# Mutations in a minibinder against EpsM

A methionine on a helix of the target, the putative acetyltransferase EpsM from Bacillota, lay at the centre of the site, with side chains from two helices of a 92-residue minibinder gathered around it. All structures and effects on binding were computed with a model, and none was measured.

Target sequence: MKKIVLIGAGGHCKVIIDIIKSINEFEIVGITDKAGSYLQNENRNLGYVIDVPIIGDDNILDSLYMQGVEYAFVCIGALTNIEVRYKLFKKLKKVGFIIPVLVHKNATVSSYAEIKEGTCIMAGAVINAGAIIGENCIVNTGAVIEHDCNIDSNTHISPKACLCGGVTIGYNTHIGAGSTVLQGIDIGNNVIIGAGAVVVNDIEDGAKAVGVPAKIIDCR

Starting binder: MSEVEKTVLKMAELVKKGSAEDFEKLGEIMLETDEEELPQNVKRLALYFYKNGQYDELELFEKIAEKYAESSEKIRKAAEAFKENVKILFED

Folding the sequences together gives this model.
Amino acid sequence: MKKIVLIGAGGHCKVIIDIIKSINEFEIVGITDKAGSYLQNENRNLGYVIDVPIIGDDNILDSLYMQGVEYAFVCIGALTNIEVRYKLFKKLKKVGFIIPVLVHKNATVSSYAEIKEGTCIMAGAVINAGAIIGENCIVNTGAVIEHDCNIDSNTHISPKACLCGGVTIGYNTHIGAGSTVLQGIDIGNNVIIGAGAVVVNDIEDGAKAVGVPAKIIDCR
Amino acid sequence: MSEVEKTVLKMAELVKKGSAEDFEKLGEIMLETDEEELPQNVKRLALYFYKNGQYDELELFEKIAEKYAESSEKIRKAAEAFKENVKILFED
């Protein structure tokens, strides 16, 4: 089985562990996390996520790779800090790890869709033909990505969000839970779409939009 | 120490010693390594040289791997993986 190390010990890590176990292709060697106490407790008195031990901090990643661990995956969720997710992703590539695409066995992904490394596709998600999903994305539980959507890197499509055909989403963008983005809409970079919103017009870079129909309420 | 790590450290030693005999042994290691493993081992070698500031060894290994790539598709693929990893290591 392929050996994989997970980075980040939060709630998102539980979901990634579930996906990995559902596809049964990986052996999880452990989790690294940014907890100061781990430096004092190398003898495995660190915490666990489900049944997987926290085995150290990011300083051991080079050593794990040198020892023969080939795979790694970013387990920091988008809710905390999207820039931290990106920095970790880049660090894993710099070490030399293979960062897989993780697809829950109960997701439906067209063979004509393209999904790039570091992205995870959760249970019940549907990804239709012609969709392109960038690196280090999260396509969350039950989300629907219709035909010919283009989603740039480091973007989160929240649970039950629906992207209609031909939607374009920029990098570092958050599409809120249960929201709908109408056909052909362009959403820029660094955008936040509120939960339950219905996006009927293009949304510029850095905007935050909420409501039905979605209205811009802030720009960053 | 894992067998993977032992192999990578042996390769690093052979590059550093730099004799014709050492390069022959290095070539033998690469030819004996499985096609799926060799790209990862040379990326580990690149990481090792980078972390230790052994930049001359990076350049030397690239030249050695290119020589063997002329007669081995496996080594050609590994040489490309090495070059790509070195580029990534030196990016900001």

The binder surrounded this residue, Met66, with Glu5 and Val8 from helix 1 and Arg44 and Tyr48 from helix 3, while helix 5 rested against the target's Lys94. Each mutant was compared with the baseline, the best design up to that point.

## Tyr48→Asn and Ile88→Asn

Pairing Tyr48→Asn with Ile88→Asn gave a mutant that scored far below the baseline. Tyr48 had packed against the target's Met66, and Ile88, in helix 5, against its Lys94. The mutant could not be placed reliably. Short, polar asparagines probably removed useful hydrophobic cover, though the two losses could not be separated.

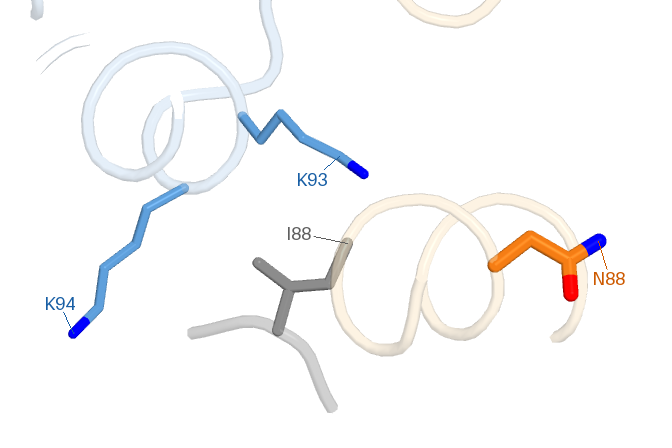
Ile88→Asn, overlaid on the earlier pose near target Lys93 and Lys94, with the old side chain gray, the new one orange and target residues blue. Each close-up shows one of several predicted models, with close polar atoms joined by dashes; some don't hold up in repeat predictions, and the text doesn't count them.

## Val4→Ser and Arg44→Trp

With Val4→Ser and Arg44→Trp, the design scored far below the baseline. Val4, in helix 1, had sat against the target's Gly68, while Arg44 had hydrogen-bonded to the backbone of target Tyr65 and lain across Tyr65, Met66 and Gly68. No dependable pose emerged. Serine offers little nonpolar surface, and a rigid indole may have been unable to follow arginine's path.

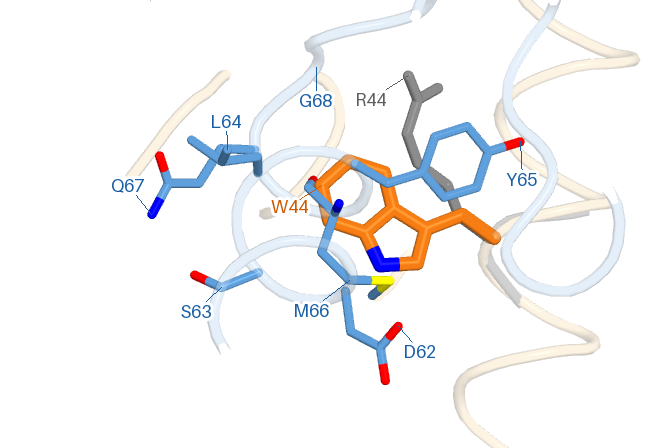
Arg44→Trp, overlaid on the earlier pose beside target Tyr65, Met66 and Gly68.

## Glu5→Leu

Glu5→Leu scored above the baseline and was carried forward. Both side chains packed against the target's Met66, but leucine presumably suited that greasy neighbour better than a carboxylate did. Nearby, the binder's Ser2 gained hydrogen bonds to target Gln67.

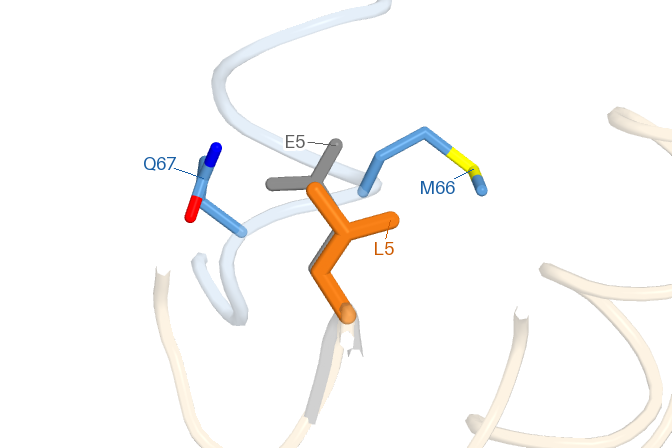
Glu5→Leu beside target Met66 and Gln67.

## Val4→Leu

The Val4→Leu mutant scored far below the new baseline. Valine had fitted against the target's Gly68, whereas leucine left the binder's position uncertain. Because glycine has no side chain, its partner meets the backbone directly, and there may have been no room for a longer residue.

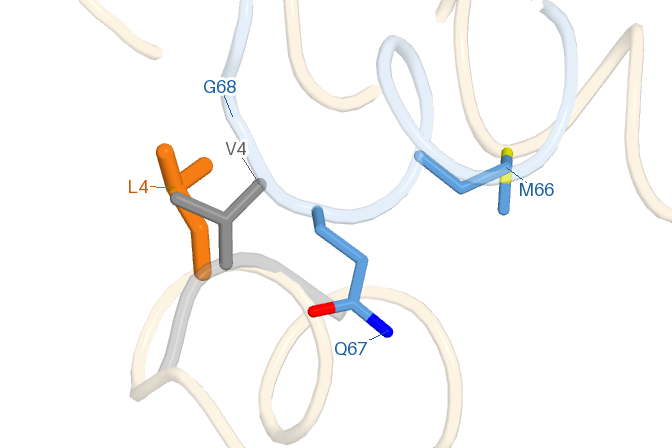
Val4→Leu with target Met66, Gln67 and Gly68.

## Val4→Ala and Gln40→Phe

Together, Val4→Ala and Gln40→Phe scored below the baseline. Alanine only grazed the target around Gly68. In helix 3, phenylalanine kept glutamine's packing against target Glu70 and Ile98 but could not keep its hydrogen bond to Tyr65. The binder's Arg44 exchanged a bond to the Gly68 backbone for a salt bridge with Glu70, and its Lys43 stopped packing against target Gly96. Either mutation could have contributed.

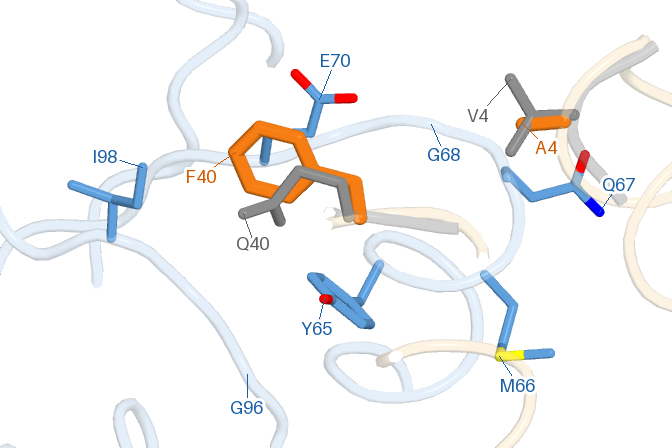
Gln40→Phe and Val4→Ala with target Tyr65, Gly68, Glu70 and Ile98.

## Val4→Ala

On its own, Val4→Ala scored far below the baseline. Alanine scarcely reached the target's Gly68, and binder Ser2 lost a hydrogen bond to target Gln67. Arg44 again traded the Gly68 backbone for Glu70, and a new backbone hydrogen bond between binder Gln40 and target Tyr65 did not compensate. Valine's bulk seemed to hold this edge in register. The milder drop of the preceding pair suggested that Phe40 had offset some of the harm.

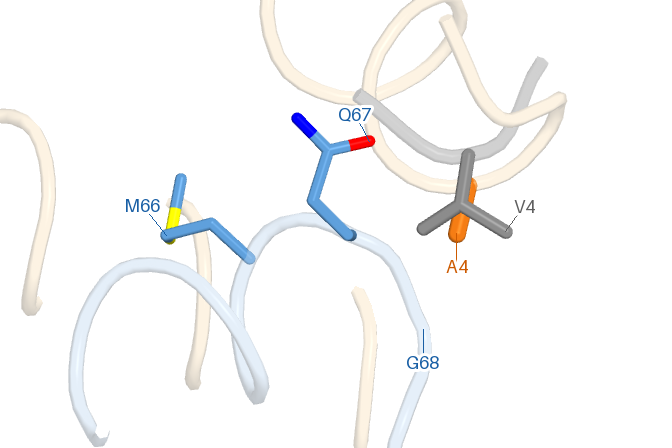
Val4→Ala facing target Met66, Gln67 and Gly68.

## Val4→Asp and Arg44→His

Combining Val4→Asp with Arg44→His put the score far below the baseline. Both original residues had touched the target's Gly68, and the mutant had no trustworthy pose. Aspartate would bring charge into a close packing contact, and histidine was probably too short to bridge the target backbone at Tyr65 and Gly68.

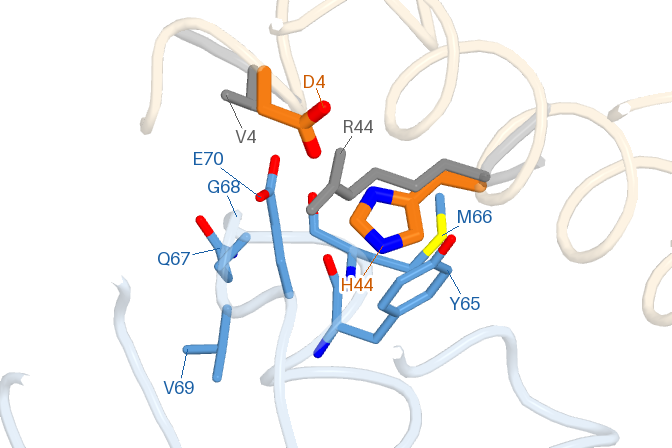
Arg44→His and Val4→Asp, overlaid on the earlier pose along target Tyr65 to Glu70.

## Met1→Asp

At the binder's N-terminus, Met1→Asp scored below the baseline. Methionine and aspartate alike only brushed the target's Gln67, so the contacts did not explain the drop.

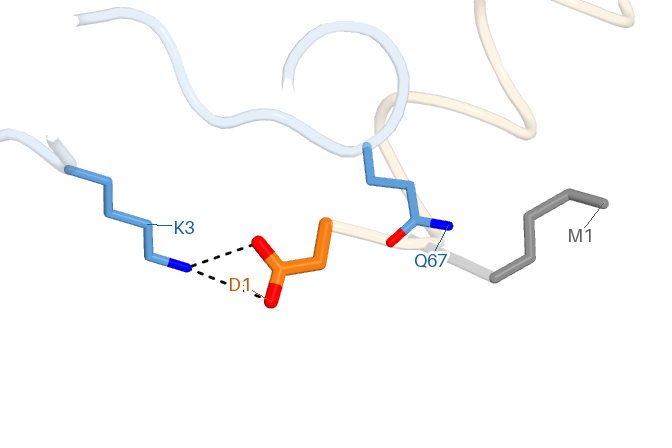
Met1→Asp near target Lys3 and Gln67, with the old binder overlaid on the new pose.

## Arg44→Gln and Glu91→Tyr

A mutant carrying Arg44→Gln and Glu91→Tyr scored far below the baseline. Its placement on the target was unresolved. Glu91, in the binder's tail, had by then only a glancing contact with target Lys94, which made the loss of arginine's reach and backbone hydrogen bonds the likelier cause.

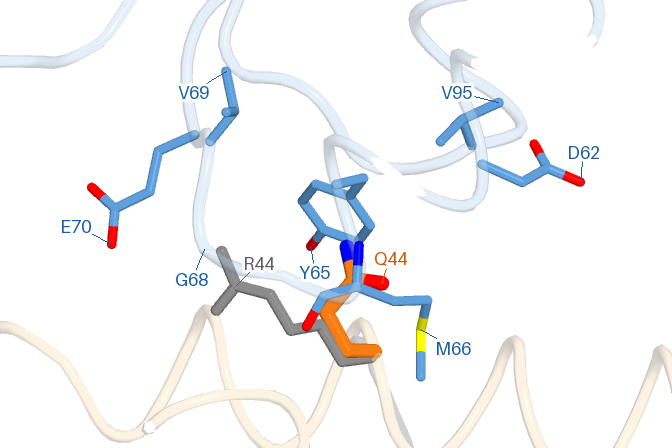
Arg44→Gln, overlaid on the earlier pose near target Tyr65, Met66 and Gly68.

## Leu47→Tyr and Asn85→Asp

The score fell below the baseline with Leu47→Tyr and Asn85→Asp. Leu47, in helix 3, had covered the target's Tyr65 and Met66; tyrosine instead met its Val95 and hydrogen-bonded to its Asp62. Position 85, in helix 5, stayed at the fringe of the interface. Binder Tyr50 gained packing against target Lys94, but the binder also lost Gln40's hydrogen bond and packing by Lys43 and Ile88. The new contacts apparently did not repay those displaced.

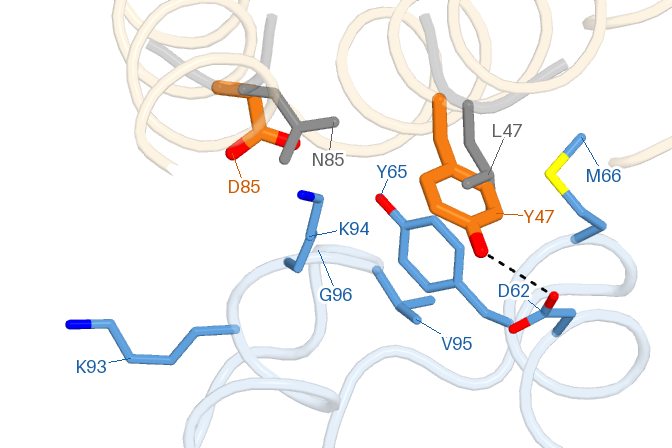
Leu47→Tyr and Asn85→Asp with target Asp62, Tyr65, Met66, Lys94 and Val95.

## Gln40→Leu and Ala69→Lys

Gln40→Leu with Ala69→Lys scored below the baseline. Leucine still touched the target's Glu70 but gave up Ile98 and the hydrogen bond to Tyr65. The binder's Lys43 also lost its hold on target Gly96, as did Leu47 on target Met66. Binder position 69, in helix 4, made no lasting contact in either form, so Leu40 was the more plausible cause.

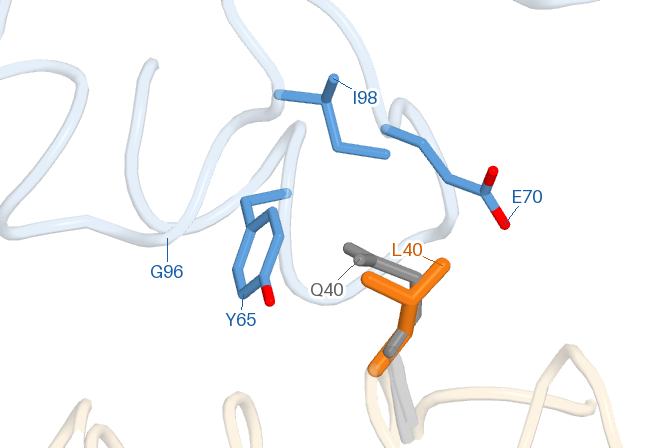
Gln40→Leu among target Tyr65, Glu70, Gly96 and Ile98.

## Gln40→Asn and Arg44→Ala

After Gln40→Asn and Arg44→Ala, the design scored far below the baseline. Both original side chains had hydrogen-bonded to the target's Tyr65, and shortening them left no reliable pose. Asparagine may have fallen short of its partner, while alanine had nothing to replace arginine's hydrogen-bond donors.

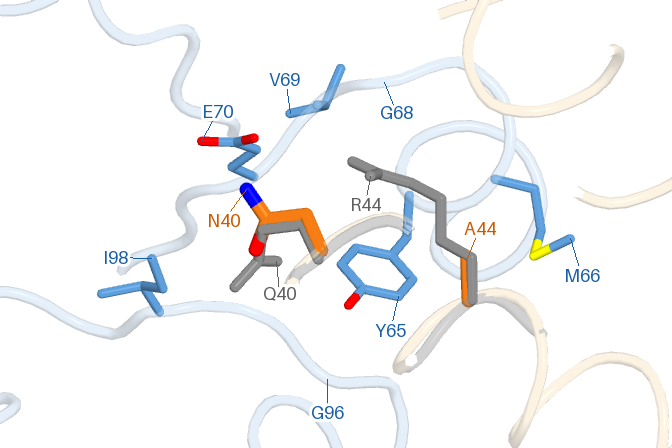
Arg44→Ala and Gln40→Asn, overlaid on the earlier pose by target Tyr65, Gly68 and Glu70.

## Gln40→Ile and Arg44→Leu

The Gln40→Ile and Arg44→Leu mutant scored far below the baseline. It too could not be positioned with confidence. Aliphatic side chains can pack but cannot hydrogen-bond, which suggested that nonpolar bulk alone was insufficient around the target's Tyr65 and Gly68.

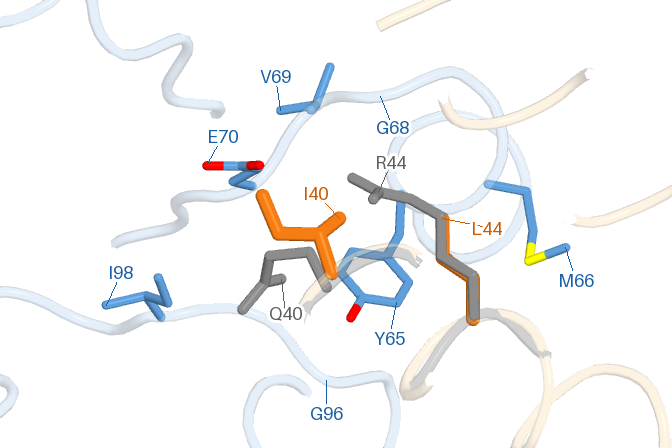
Arg44→Leu and Gln40→Ile, overlaid on the earlier pose by target Tyr65, Gly68 and Ile98.

## Ala20→Pro

Ala20→Pro scored about level with the baseline and was not kept. Neither residue at this helix 2 position made a steady contact with the target. Proline often disrupts helices, but here it appeared to be tolerated.

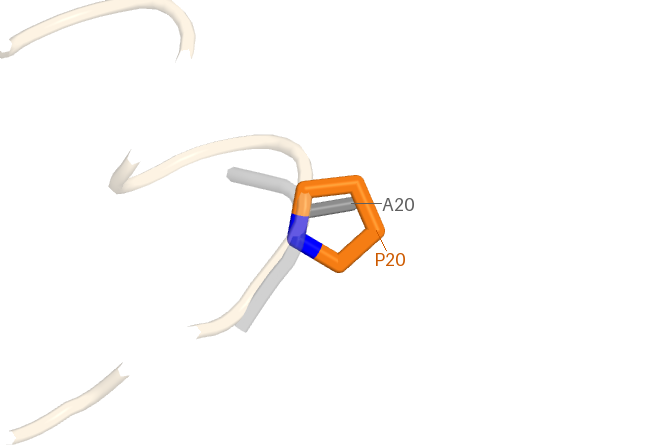
Ala20→Pro, with no target residue near enough to draw.

## Lys16→Glu and Asn85→His

Lys16→Glu and Asn85→His together scored far above the baseline, and both were carried forward. Asn85 had only skimmed the target's Lys93, Lys94 and Gly96. Histidine packed against Lys94 and hydrogen-bonded to the backbone of Lys94 and Val95, at the end of a target helix, where carbonyls often lack partners. Binder Gln40 also gained a backbone hydrogen bond with target Tyr65. Position 16, in helix 1, had no steady contact before or after, so His85 was the likelier contributor, although neither mutation was tested alone.

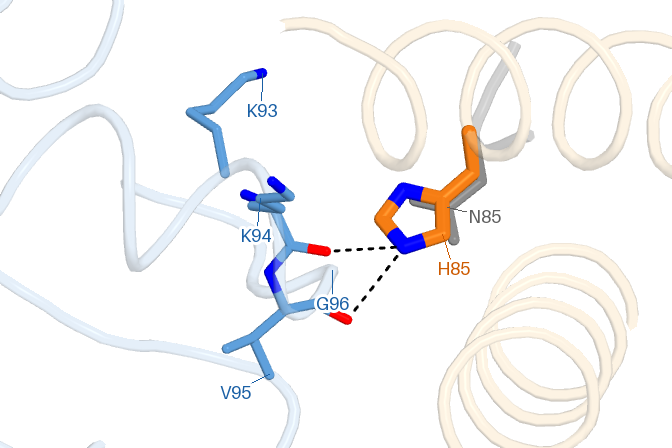
Asn85→His beside target Lys93, Lys94, Val95 and Gly96.

## Lys51→Phe

Lys51→Phe scored far below the updated baseline. This helix 3 lysine had formed a salt bridge with the target's Asp62, whereas phenylalanine merely lay against it. Covering a carboxylate with a nonpolar ring while removing its countercharge probably accounted for the loss.

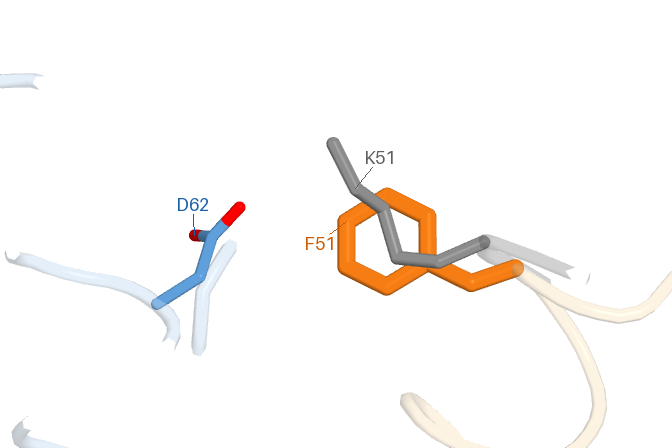
Lys51→Phe opposite target Asp62.

## Val4→Ala and Lys43→Met

With Val4→Ala and Lys43→Met, the score landed far below the baseline. Alanine loosened the packing against the target's Gln67 and Gly68. Methionine, in helix 3, still touched target Gly96 but lacked lysine's hydrogen bond to its backbone. On the binder, Gln40 lost its backbone bond, and Arg44 once more switched from target Gly68 to Glu70. Since Val4→Ala had already been costly alone, methionine's share remained unclear.

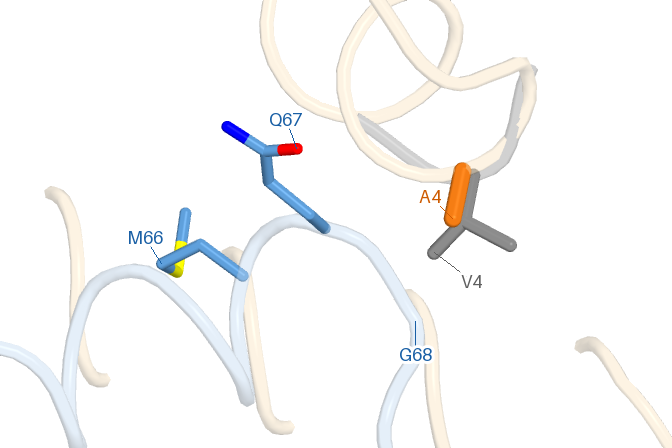
Val4→Ala next to target Met66, Gln67 and Gly68.

## Leu5→Gly

The Leu5→Gly mutant scored below the baseline. Leucine had packed against the target's Met66, which glycine hardly touched. The lost cover was a likely cause, and glycine may also have loosened helix 1.

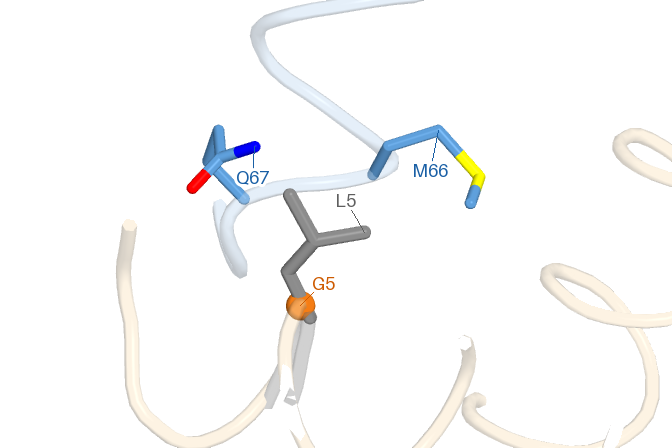
Leu5→Gly beside target Met66 and Gln67.

## The final design and what the target wants

The best design carried Glu5→Leu, Lys16→Glu and Asn85→His. It scored far above the starting binder, and its interface was predicted with confidence.

Final binder: MSEVLKTVLKMAELVEKGSAEDFEKLGEIMLETDEEELPQNVKRLALYFYKNGQYDELELFEKIAEKYAESSEKIRKAAEAFKEHVKILFED

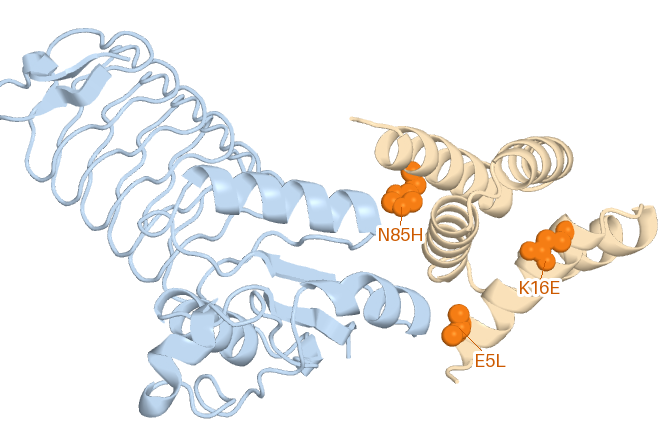
The whole final complex, with the target pale blue, the binder pale orange and side chains that differ from the start as orange spheres.

The predictions favored hydrophobic cover for the target's Met66, supplied by the binder's Leu5, Leu47 and Tyr48, with Ile88 and Leu89 along target Lys94. Against target Gly68 they favored valine at position 4, where both smaller alanine and larger leucine were costly alone.

Around that core, they favored polar side chains able to reach the target's backbone: binder Arg44 to Tyr65 and Gly68, Lys43 to Gly96, and His85 to Lys94 and Val95. Binder Gln40 added hydrogen bonding to Tyr65. The evidence for these four came from paired mutations, but every mutant lacking Arg44 lost a reliable pose. A single mutation supported keeping a positive charge at binder position 51, opposite target Asp62.

For predicted binding, the changes to avoid were resizing Val4, replacing Arg44, uncovering the target's Met66, and exchanging a hydrogen bond or salt bridge for nonpolar packing alone.